Q: What surface does the binder cover? The target is a cupin type-2 domain-containing protein from Halobacteria.

Target sequence: MFDRYADLDLDPDDDEVQTAELVVTDDVLVKAFALGPGAELSPHEHGDSTNVFHVLDGDVTVIQDGSEEVVSAPGVVLHERGVVHGARNETDETVSFTASLCPLP

Starting minibinder, 92 residues: GEEEEERRRRRRKIIKAALQFYSQFIYELAKSKKSSKGKKKPQKQTLTVRLRLDNKEYELSVTFYTFDSFLEILIRFSAPFLEVLKAIFRRR

Here is the predicted structure of the unmutated complex.
Amino acid sequence: MFDRYADLDLDPDDDEVQTAELVVTDDVLVKAFALGPGAELSPHEHGDSTNVFHVLDGDVTVIQDGSEEVVSAPGVVLHERGVVHGARNETDETVSFTASLCPLP
Amino acid sequence: GEEEEERRRRRRKIIKAALQFYSQFIYELAKSKKSSKGKKKPQKQTLTVRLRLDNKEYELSVTFYTFDSFLEILIRFSAPFLEVLKAIFRRR
């Protein structure tokens, strides 16, 4: 693992999403997300992968197949294969979470 | 003010450390799963990852069988990882 930690000082402005790729292997993709106040990740799906959010700091509004729920850090959210999912920061502080895509063989 | 800005810098430092810790776990897990591929018998493995922050060391271990899926192990990792985060962020 080379210097992948150089990009981990995430500090988004209002309405800004910042990301960093933490791990990229044949089996898994892990990204860090930092959402500034008001920022949103539009709902999307990954088809063939389960996506796991680990909420590290803040209160994130998690969107799942048209439903919304606030998840407070520390928390875990599982998005099963094919589930449309997104996230929104409705707070006045930065929200941080990871997203881990785990394709199964 | 200056106190609020220092609080934000401290939070960023903690989050950076947590991301490094999380990344190390996932990387080591992926490596462990690759090295056990093709073995005939189930094997019990323990993966330990350490985080150092402000002269404190946090340690997390997860035990799994080689037949456990990556997702199952990741979910098993979640609870103890969140407890480490709680300990790091504690203000009391």
């Amino acid at each position: 693992m080379f210097d992948r930690y150089a990009d981990l000082d995430l500090d988004p402005d209002d309405d800004e999403v910042q990301t960093a790729e933490l791990v990229v292997t044949d089996d898994v993709l892990v990204k860090a997300f930092a959402l500034g106040p008001g920022a949103e990740l539009s709902p999307h799906e990954h088809g063939d992968s389960t996506n796991v959010f680990h909420v590290l700091d803040g209160d994130v509004t998690v969107i799942q197949d048209g439903s919304e729920e606030v998840v407070s850090a520390p928390g875990v959210v599982l998005h099963e294969r094919g589930v449309v999912h997104g996230a929104r920061n409705e707070t006045d502080e930065t929200v941080s979470f990871t997203a881990s895509l785990c394709p199964l063989p | 003010g200056e106190e609020e800005e220092e609080r934000r810098r401290r939070r960023r430092k903690i989050i950076k450390a947590a991301l490094q810790f999380y990344s190390q776990f996932i990387y080591e897990l992926a490596k462990s799963k690759k090295s056990s591929k093709g073995k005939k018998k189930p094997q019990k493995q323990t993966l330990t990852v350490r985080l150092r922050l402000d002269n404190k060391e946090y340690e997390l271990s997860v035990t799994f069988y080689t037949f456990d899926s990556f997702l199952e192990i990741l979910i098993r990792f979640s609870a103890p990882f969140l407890e480490v985060l709680k300990a790091i962020f504690r203000r009391r």

A: Its two helices lie across a largely hydrophobic sheet face that includes the target's V30, V52, H54 and L56, with acidic D11, D57 and E93 at the rim. Every structure and binding outcome here is computed, not measured.

Q: Does the binder mutant R7->W + S69->L lose affinity for the target?

A: Yes, a large loss is predicted, with no reliable bound structure. R7 in the first helix forms a salt bridge with target E93, which tryptophan cannot replace. That may be the cause, though loop residue S69, which has no steady contact, also changes.

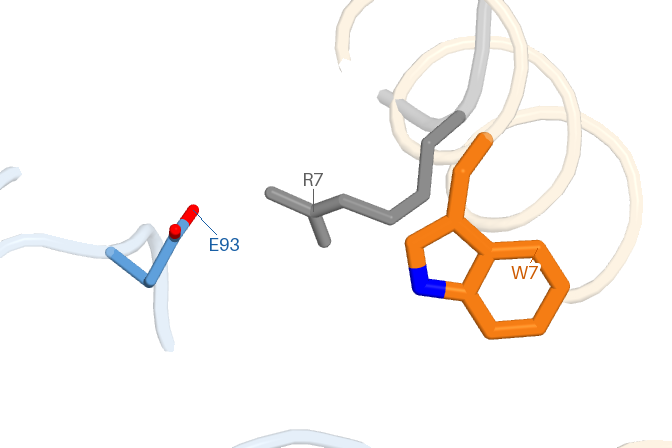
R7->W near target E93, with the old side chain gray, the new one orange and target residues blue. In every panel, a dashed line is a polar contact in that particular model; the description keeps to bonds found in a majority of the models.

Q: Can I order Q20->V + Y22->H + L71->H + L74->S without worrying about losing binding?

A: No, predicted binding drops sharply, and the binder finds no convincing placement. In the parent sequence, Q20 touches target Y5, and Y22 hydrogen-bonds to target H54 and S100. On the second helix, L71 and L74 cover target T50, V52 and H54. Making those leucines polar plausibly weakens the hydrophobic seal.

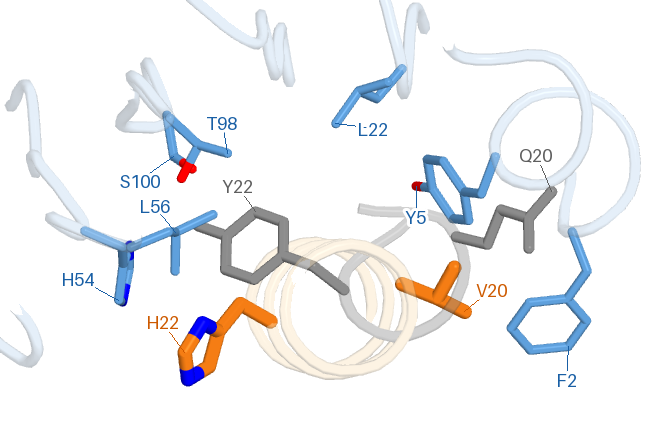
Y22->H and Q20->V with target Y5, H54, T98 and S100.

Q: Would R7->K + L82->R outcompete the parent sequence?

A: No, it is predicted to lose badly. K7 keeps the charge but not the bridge to target E93. L82 rests on target P74 and G75, while R82 retains only P74. Shortening one side chain and charging a hydrophobic contact could each be costly.

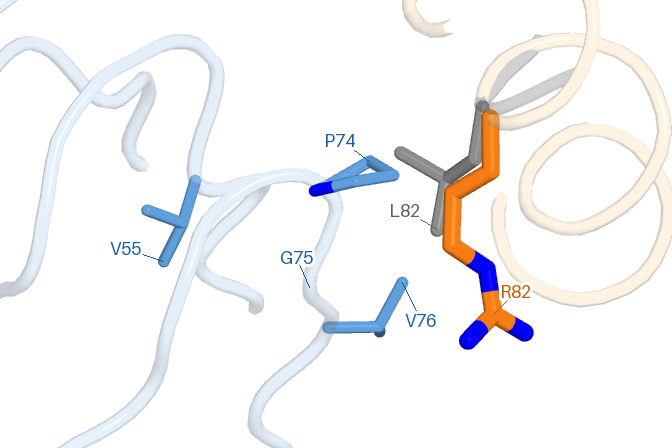
L82->R with target P74 and G75.

Q: Tell me if I15->V + L85->I compromises binding.

A: It doesn't; predicted binding strengthens, and this becomes the parent sequence. Position 15 trades target L56 for S96 while keeping D57. Position 85 keeps target L56 and releases P74. These beta-branched hydrophobic residues may sit more comfortably against the sheet, although the contacts don't show why.

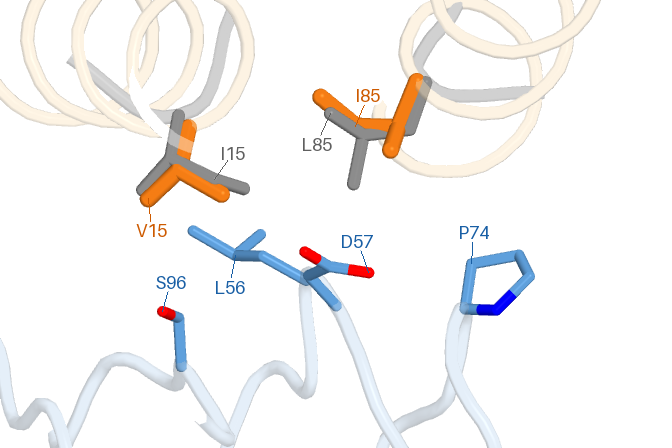
I15->V and L85->I with target L56, D57, P74 and S96.

Q: Does R8->H + S78->L lose affinity?

A: Yes, heavily by prediction, with no dependable complex. R8 only grazes target E93, but S78 hydrogen-bonds to target H54 in mid-interface. Leucine cannot make that bond and needs more room, so it is the likelier culprit.

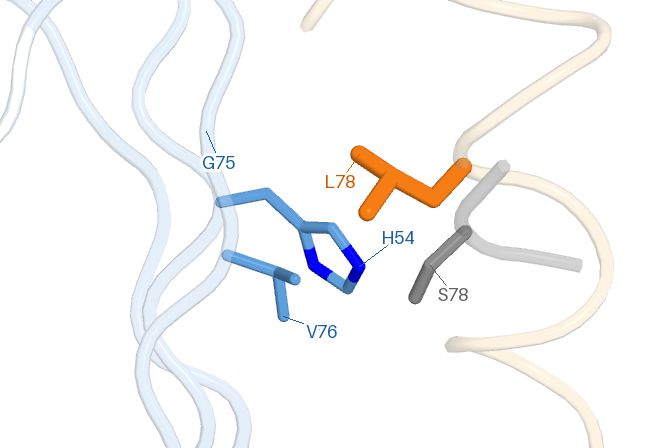
S78->L laid onto the parent's pose, with target H54, G75 and V76.

Q: Is Y22->W + L74->Y safe to order?

A: No, binding is expected to fall steeply, and no trustworthy pose emerges. Both original residues lie against target H54, so enlarging them together may overcrowd the center.

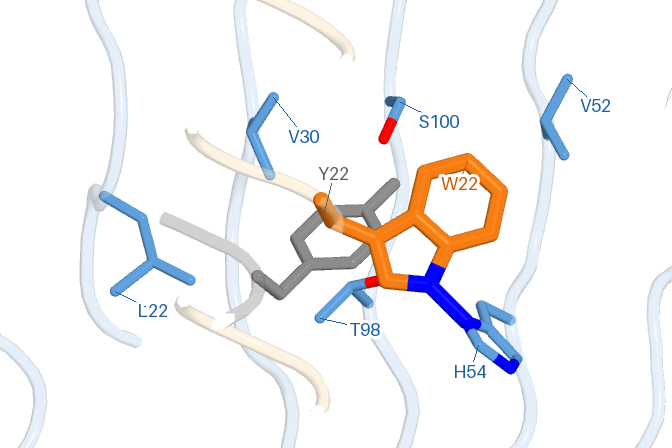
Y22->W with target V30, H54, T98 and S100.

Q: Would I26->V + Y27->D + F89->R outcompete the parent sequence?

A: Yes, the prediction favors it, and it becomes the parent. F89 merely leans on target D57, whereas R89 forms a salt bridge with it and hydrogen-bonds to the backbone of target A73. V26 keeps target V23 but leaves V28 and V30, and position 27 loses its contact with target R4. The binder shifts, giving up the bridges from its R11 and R12. Arginine suits the acidic rim, but its share of the gain isn't isolated.

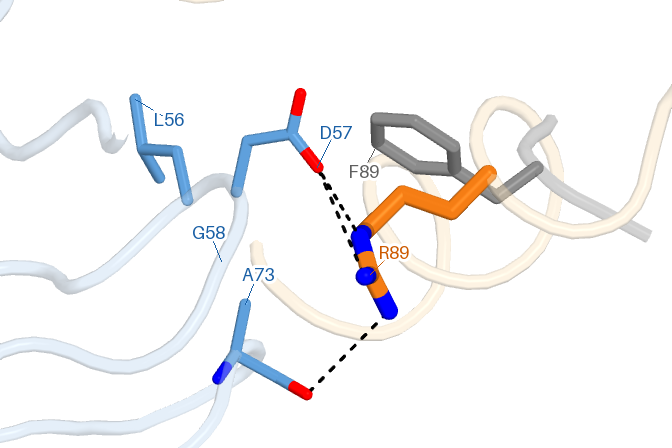
F89->R with target D57 and A73.

Q: Tell me if Y22->W + F81->L + R89->K compromises binding.

A: Yes, predicted binding is weaker, and the pose shifts. W22 gains target L56 but loses V30 and the hydrogen bond to H54. L81 no longer reaches target L56 as phenylalanine does. K89 still bridges to target D57, but swaps the backbone bond from A73 to L56. Poorer packing on the sheet may be responsible.

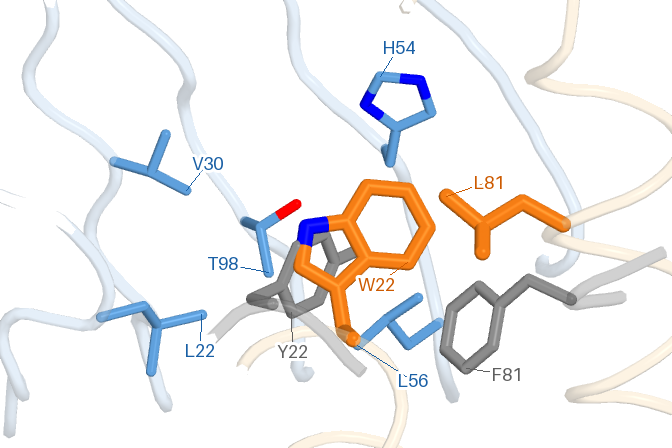
Y22->W and F81->L, with the parent laid onto the new pose, near target V30, H54, L56 and T98.

Q: Does I14->L + L19->F + L82->E + R89->K lose affinity?

A: Yes, the modelled loss is large. L14 and F19 keep their predecessors' partners, but binder Y22 slips off target L22 and H54, perhaps displaced by the bulkier F19. K89 loses target A73, and E82 loses target G75. Either charge at position 82 now accompanies a steep decline, suggesting a hydrophobic preference.

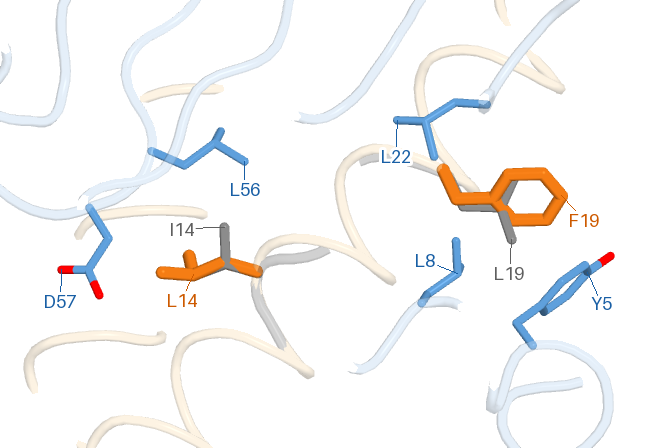
L19->F and I14->L with target Y5, L8, L22, L56 and D57.

Q: Can I order I14->Y + I75->V + K86->H + R89->F without losing binding?

A: Yes, predicted binding holds about steady, so the parent stays. Y14 keeps target L56 and D57, and position 75 remains a glancing contact. F89 gives up arginine's interactions, but H86, unlike K86, settles against target A73 and P74 and hydrogen-bonds to the L56 backbone. That may compensate.

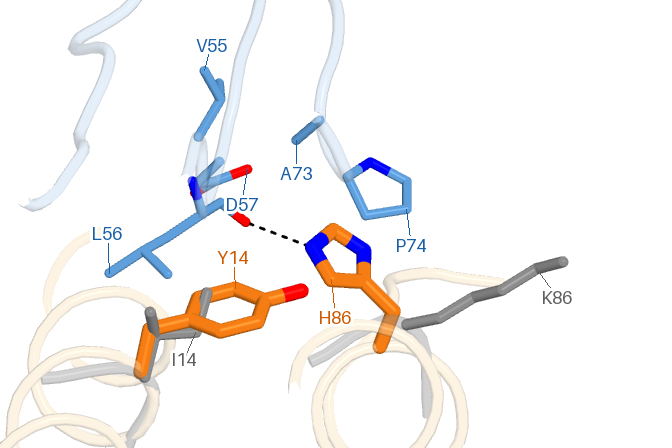
I14->Y and K86->H with target L56, D57, A73 and P74.

Q: Would Y22->L + S23->I + Y65->A + R91->N outcompete the parent sequence?

A: Yes, it is predicted to win, and these edits carry forward. Binder L22 sheds tyrosine's hydrogen bonds but still covers target V30 and T98. S23 hardly reaches the target, whereas I23 nestles against its R4, Y5 and L22. The pose shifts, and binder R11 bridges to target D57 and E93. Positions 65 and 91 make no steady contact, so better hydrophobic fit along the first helix is a reasonable explanation.

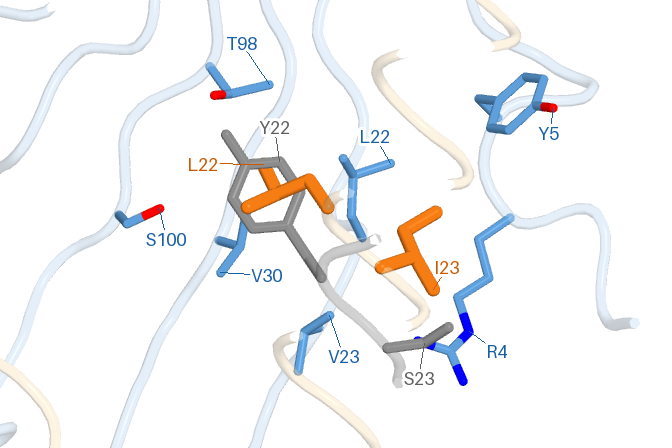
Y22->L and S23->I with target R4, Y5, L22, V30 and T98.

Q: Tell me if A18->P + D27->G + L74->N + K86->M compromises binding.

A: Yes, severely in the prediction, which yields no credible complex. Proline disrupts helices, and here it replaces an alanine facing target L56. Glycine removes the bridge binder D27 now makes to target R4. Asparagine puts a polar group over target V52, and K86's contact with target P74 is also at stake. Any of these could contribute.

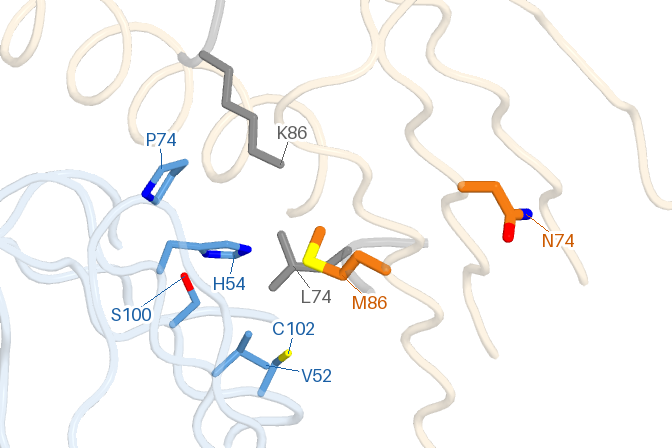
L74->N and K86->M laid onto the parent's pose, with target V52, H54 and P74.

Q: Does R11->N + Q20->F + Q24->L + I75->Y lose affinity?

A: Yes, a major loss is predicted, and the binding mode becomes uncertain. Short, neutral asparagine cannot reproduce R11's bridges to target D57 and E93. Phenylalanine cannot make Q20's hydrogen bond to target Y5. I75 touches target L78, where tyrosine adds bulk, and Q24 has no steady partner. The lost polar anchors seem likely to matter.

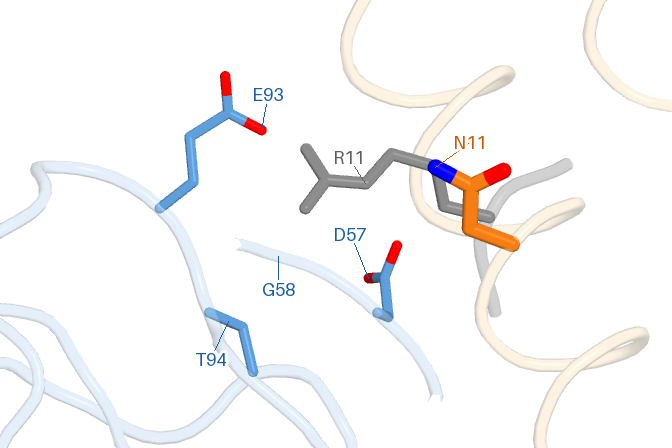
R11->N laid onto the parent's pose, with target D57, E93 and T94.

Q: Can I order P42->G + F64->Y without worry?

A: Yes, binding is expected to stay about level, and the parent is kept. Neither the loop position 42 nor the strand position 64 steadily touches the target, before or after.

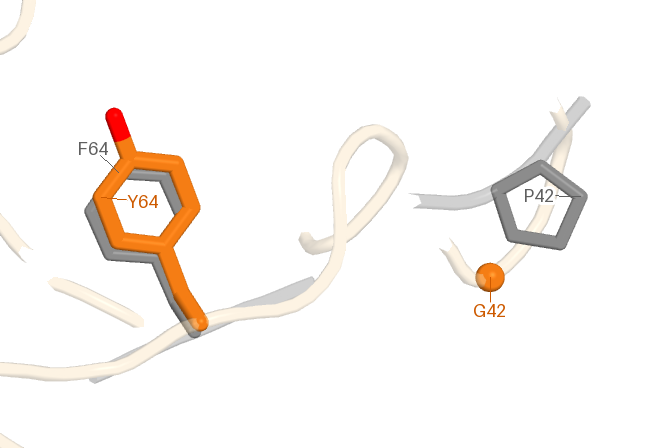
P42->G and F64->Y, with no target residue close enough to draw.

Q: Would A18->E + F70->Y outcompete the parent sequence?

A: No, it is predicted to fall far behind. Y70 keeps target D27 and V28 and adds C102. But E18 loses most of alanine's contact with target L56, and binder R7 loses its bridge to target E93. A charge beside that leucine may unsettle the first helix.

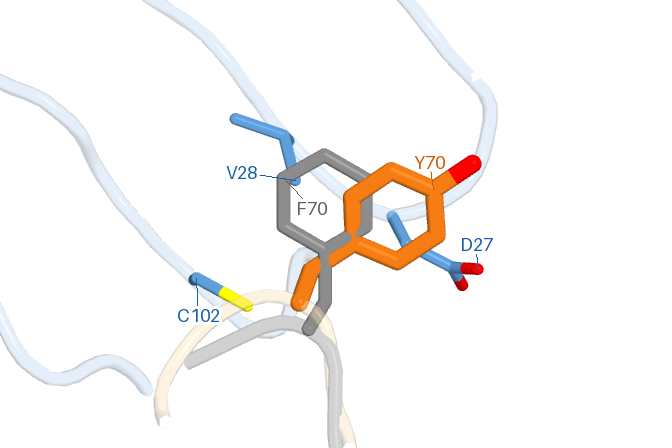
F70->Y with target D27, V28 and C102.

Q: Tell me if A18->P + F70->Q + F81->I compromises binding.

A: Yes, predicted binding suffers greatly, leaving no reliable pose. Proline again threatens the helix. The other edits remove aromatic rings, F70 from target D27 and V28, and F81 from target H54 and L56, probably thinning the packing.

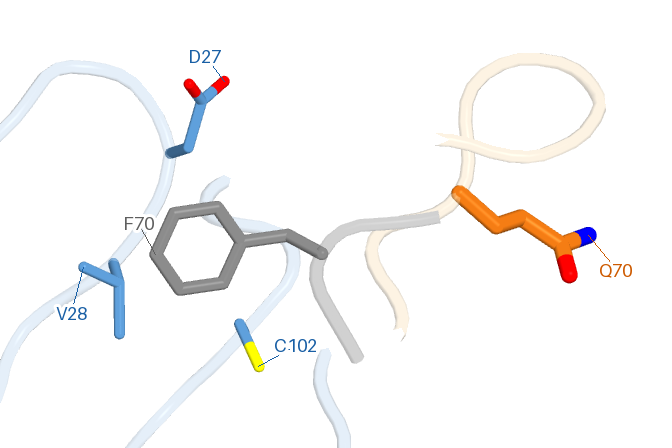
F70->Q laid onto the parent's pose, with target D27, V28 and C102.

Q: Does R12->L + L19->E + L71->F + I85->V lose affinity?

A: Yes, a large drop is predicted, with a shifted pose. L12 keeps target L10, V85 keeps target P74, and F71 spreads from target T50 and C102 onto V52, S100 and L101. However, E19 loses leucine's contact with target L56, and binder R11 loses target E93. Burying a carboxylate plausibly outweighs the extra packing.

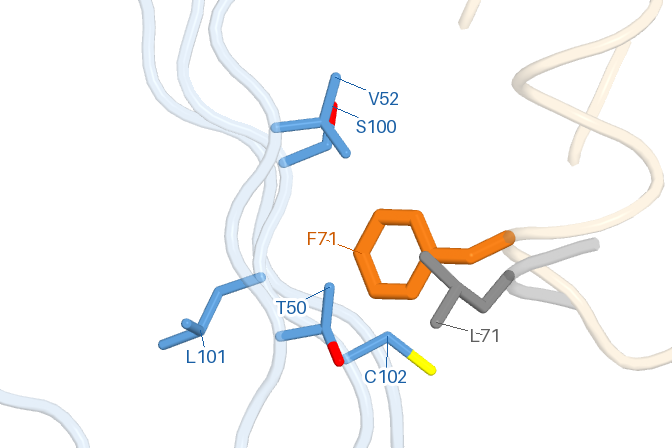
L71->F with target T50, V52, S100, L101 and C102.

Q: Which design is best overall?

A: The one carrying I15->V + Y22->L + S23->I + I26->V + Y27->D + Y65->A + I85->V's predecessor L85->I + F89->R + R91->N. It is predicted to bind far better than the start, with a confidently modelled interface.

Final sequence: GEEEEERRRRRRKIVKAALQFLIQFVDELAKSKKSSKGKKKPQKQTLTVRLRLDNKEYELSVTFATFDSFLEILIRFSAPFLEVIKAIRRNR

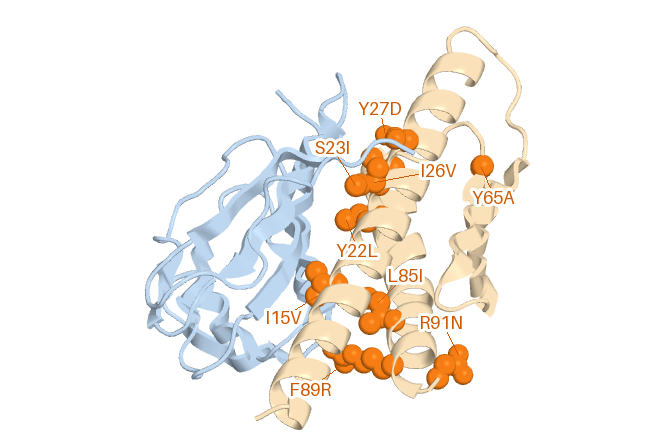
The final complex, with the target pale blue, the binder pale orange and side chains that differ from the start as orange spheres.

Q: What does this target want from a binder?

A: The predictions favor compact hydrophobic side chains along the first helix: V15, A18, L19, L22, I23 and V26, covering target L56, Y5, V30 and V23. On the second helix they favor aromatic F70 and F81, aliphatic L71, L74, L82 and I85, and a small hydrogen-bonding S78 facing target H54.

At the rim, they favor arginines at binder positions 7 and 11 for target E93 and D57, and a backbone hydrogen-bond donor such as R89 near target L56 and A73. Binder Q20 and D27 pair with target Y5 and R4.

They disfavor charges at binder positions 18, 19 and 82, proline at 18, tryptophan at 22, and polar or bulky replacements at 74. Because the edits always come in groups, each single-position preference remains an inference.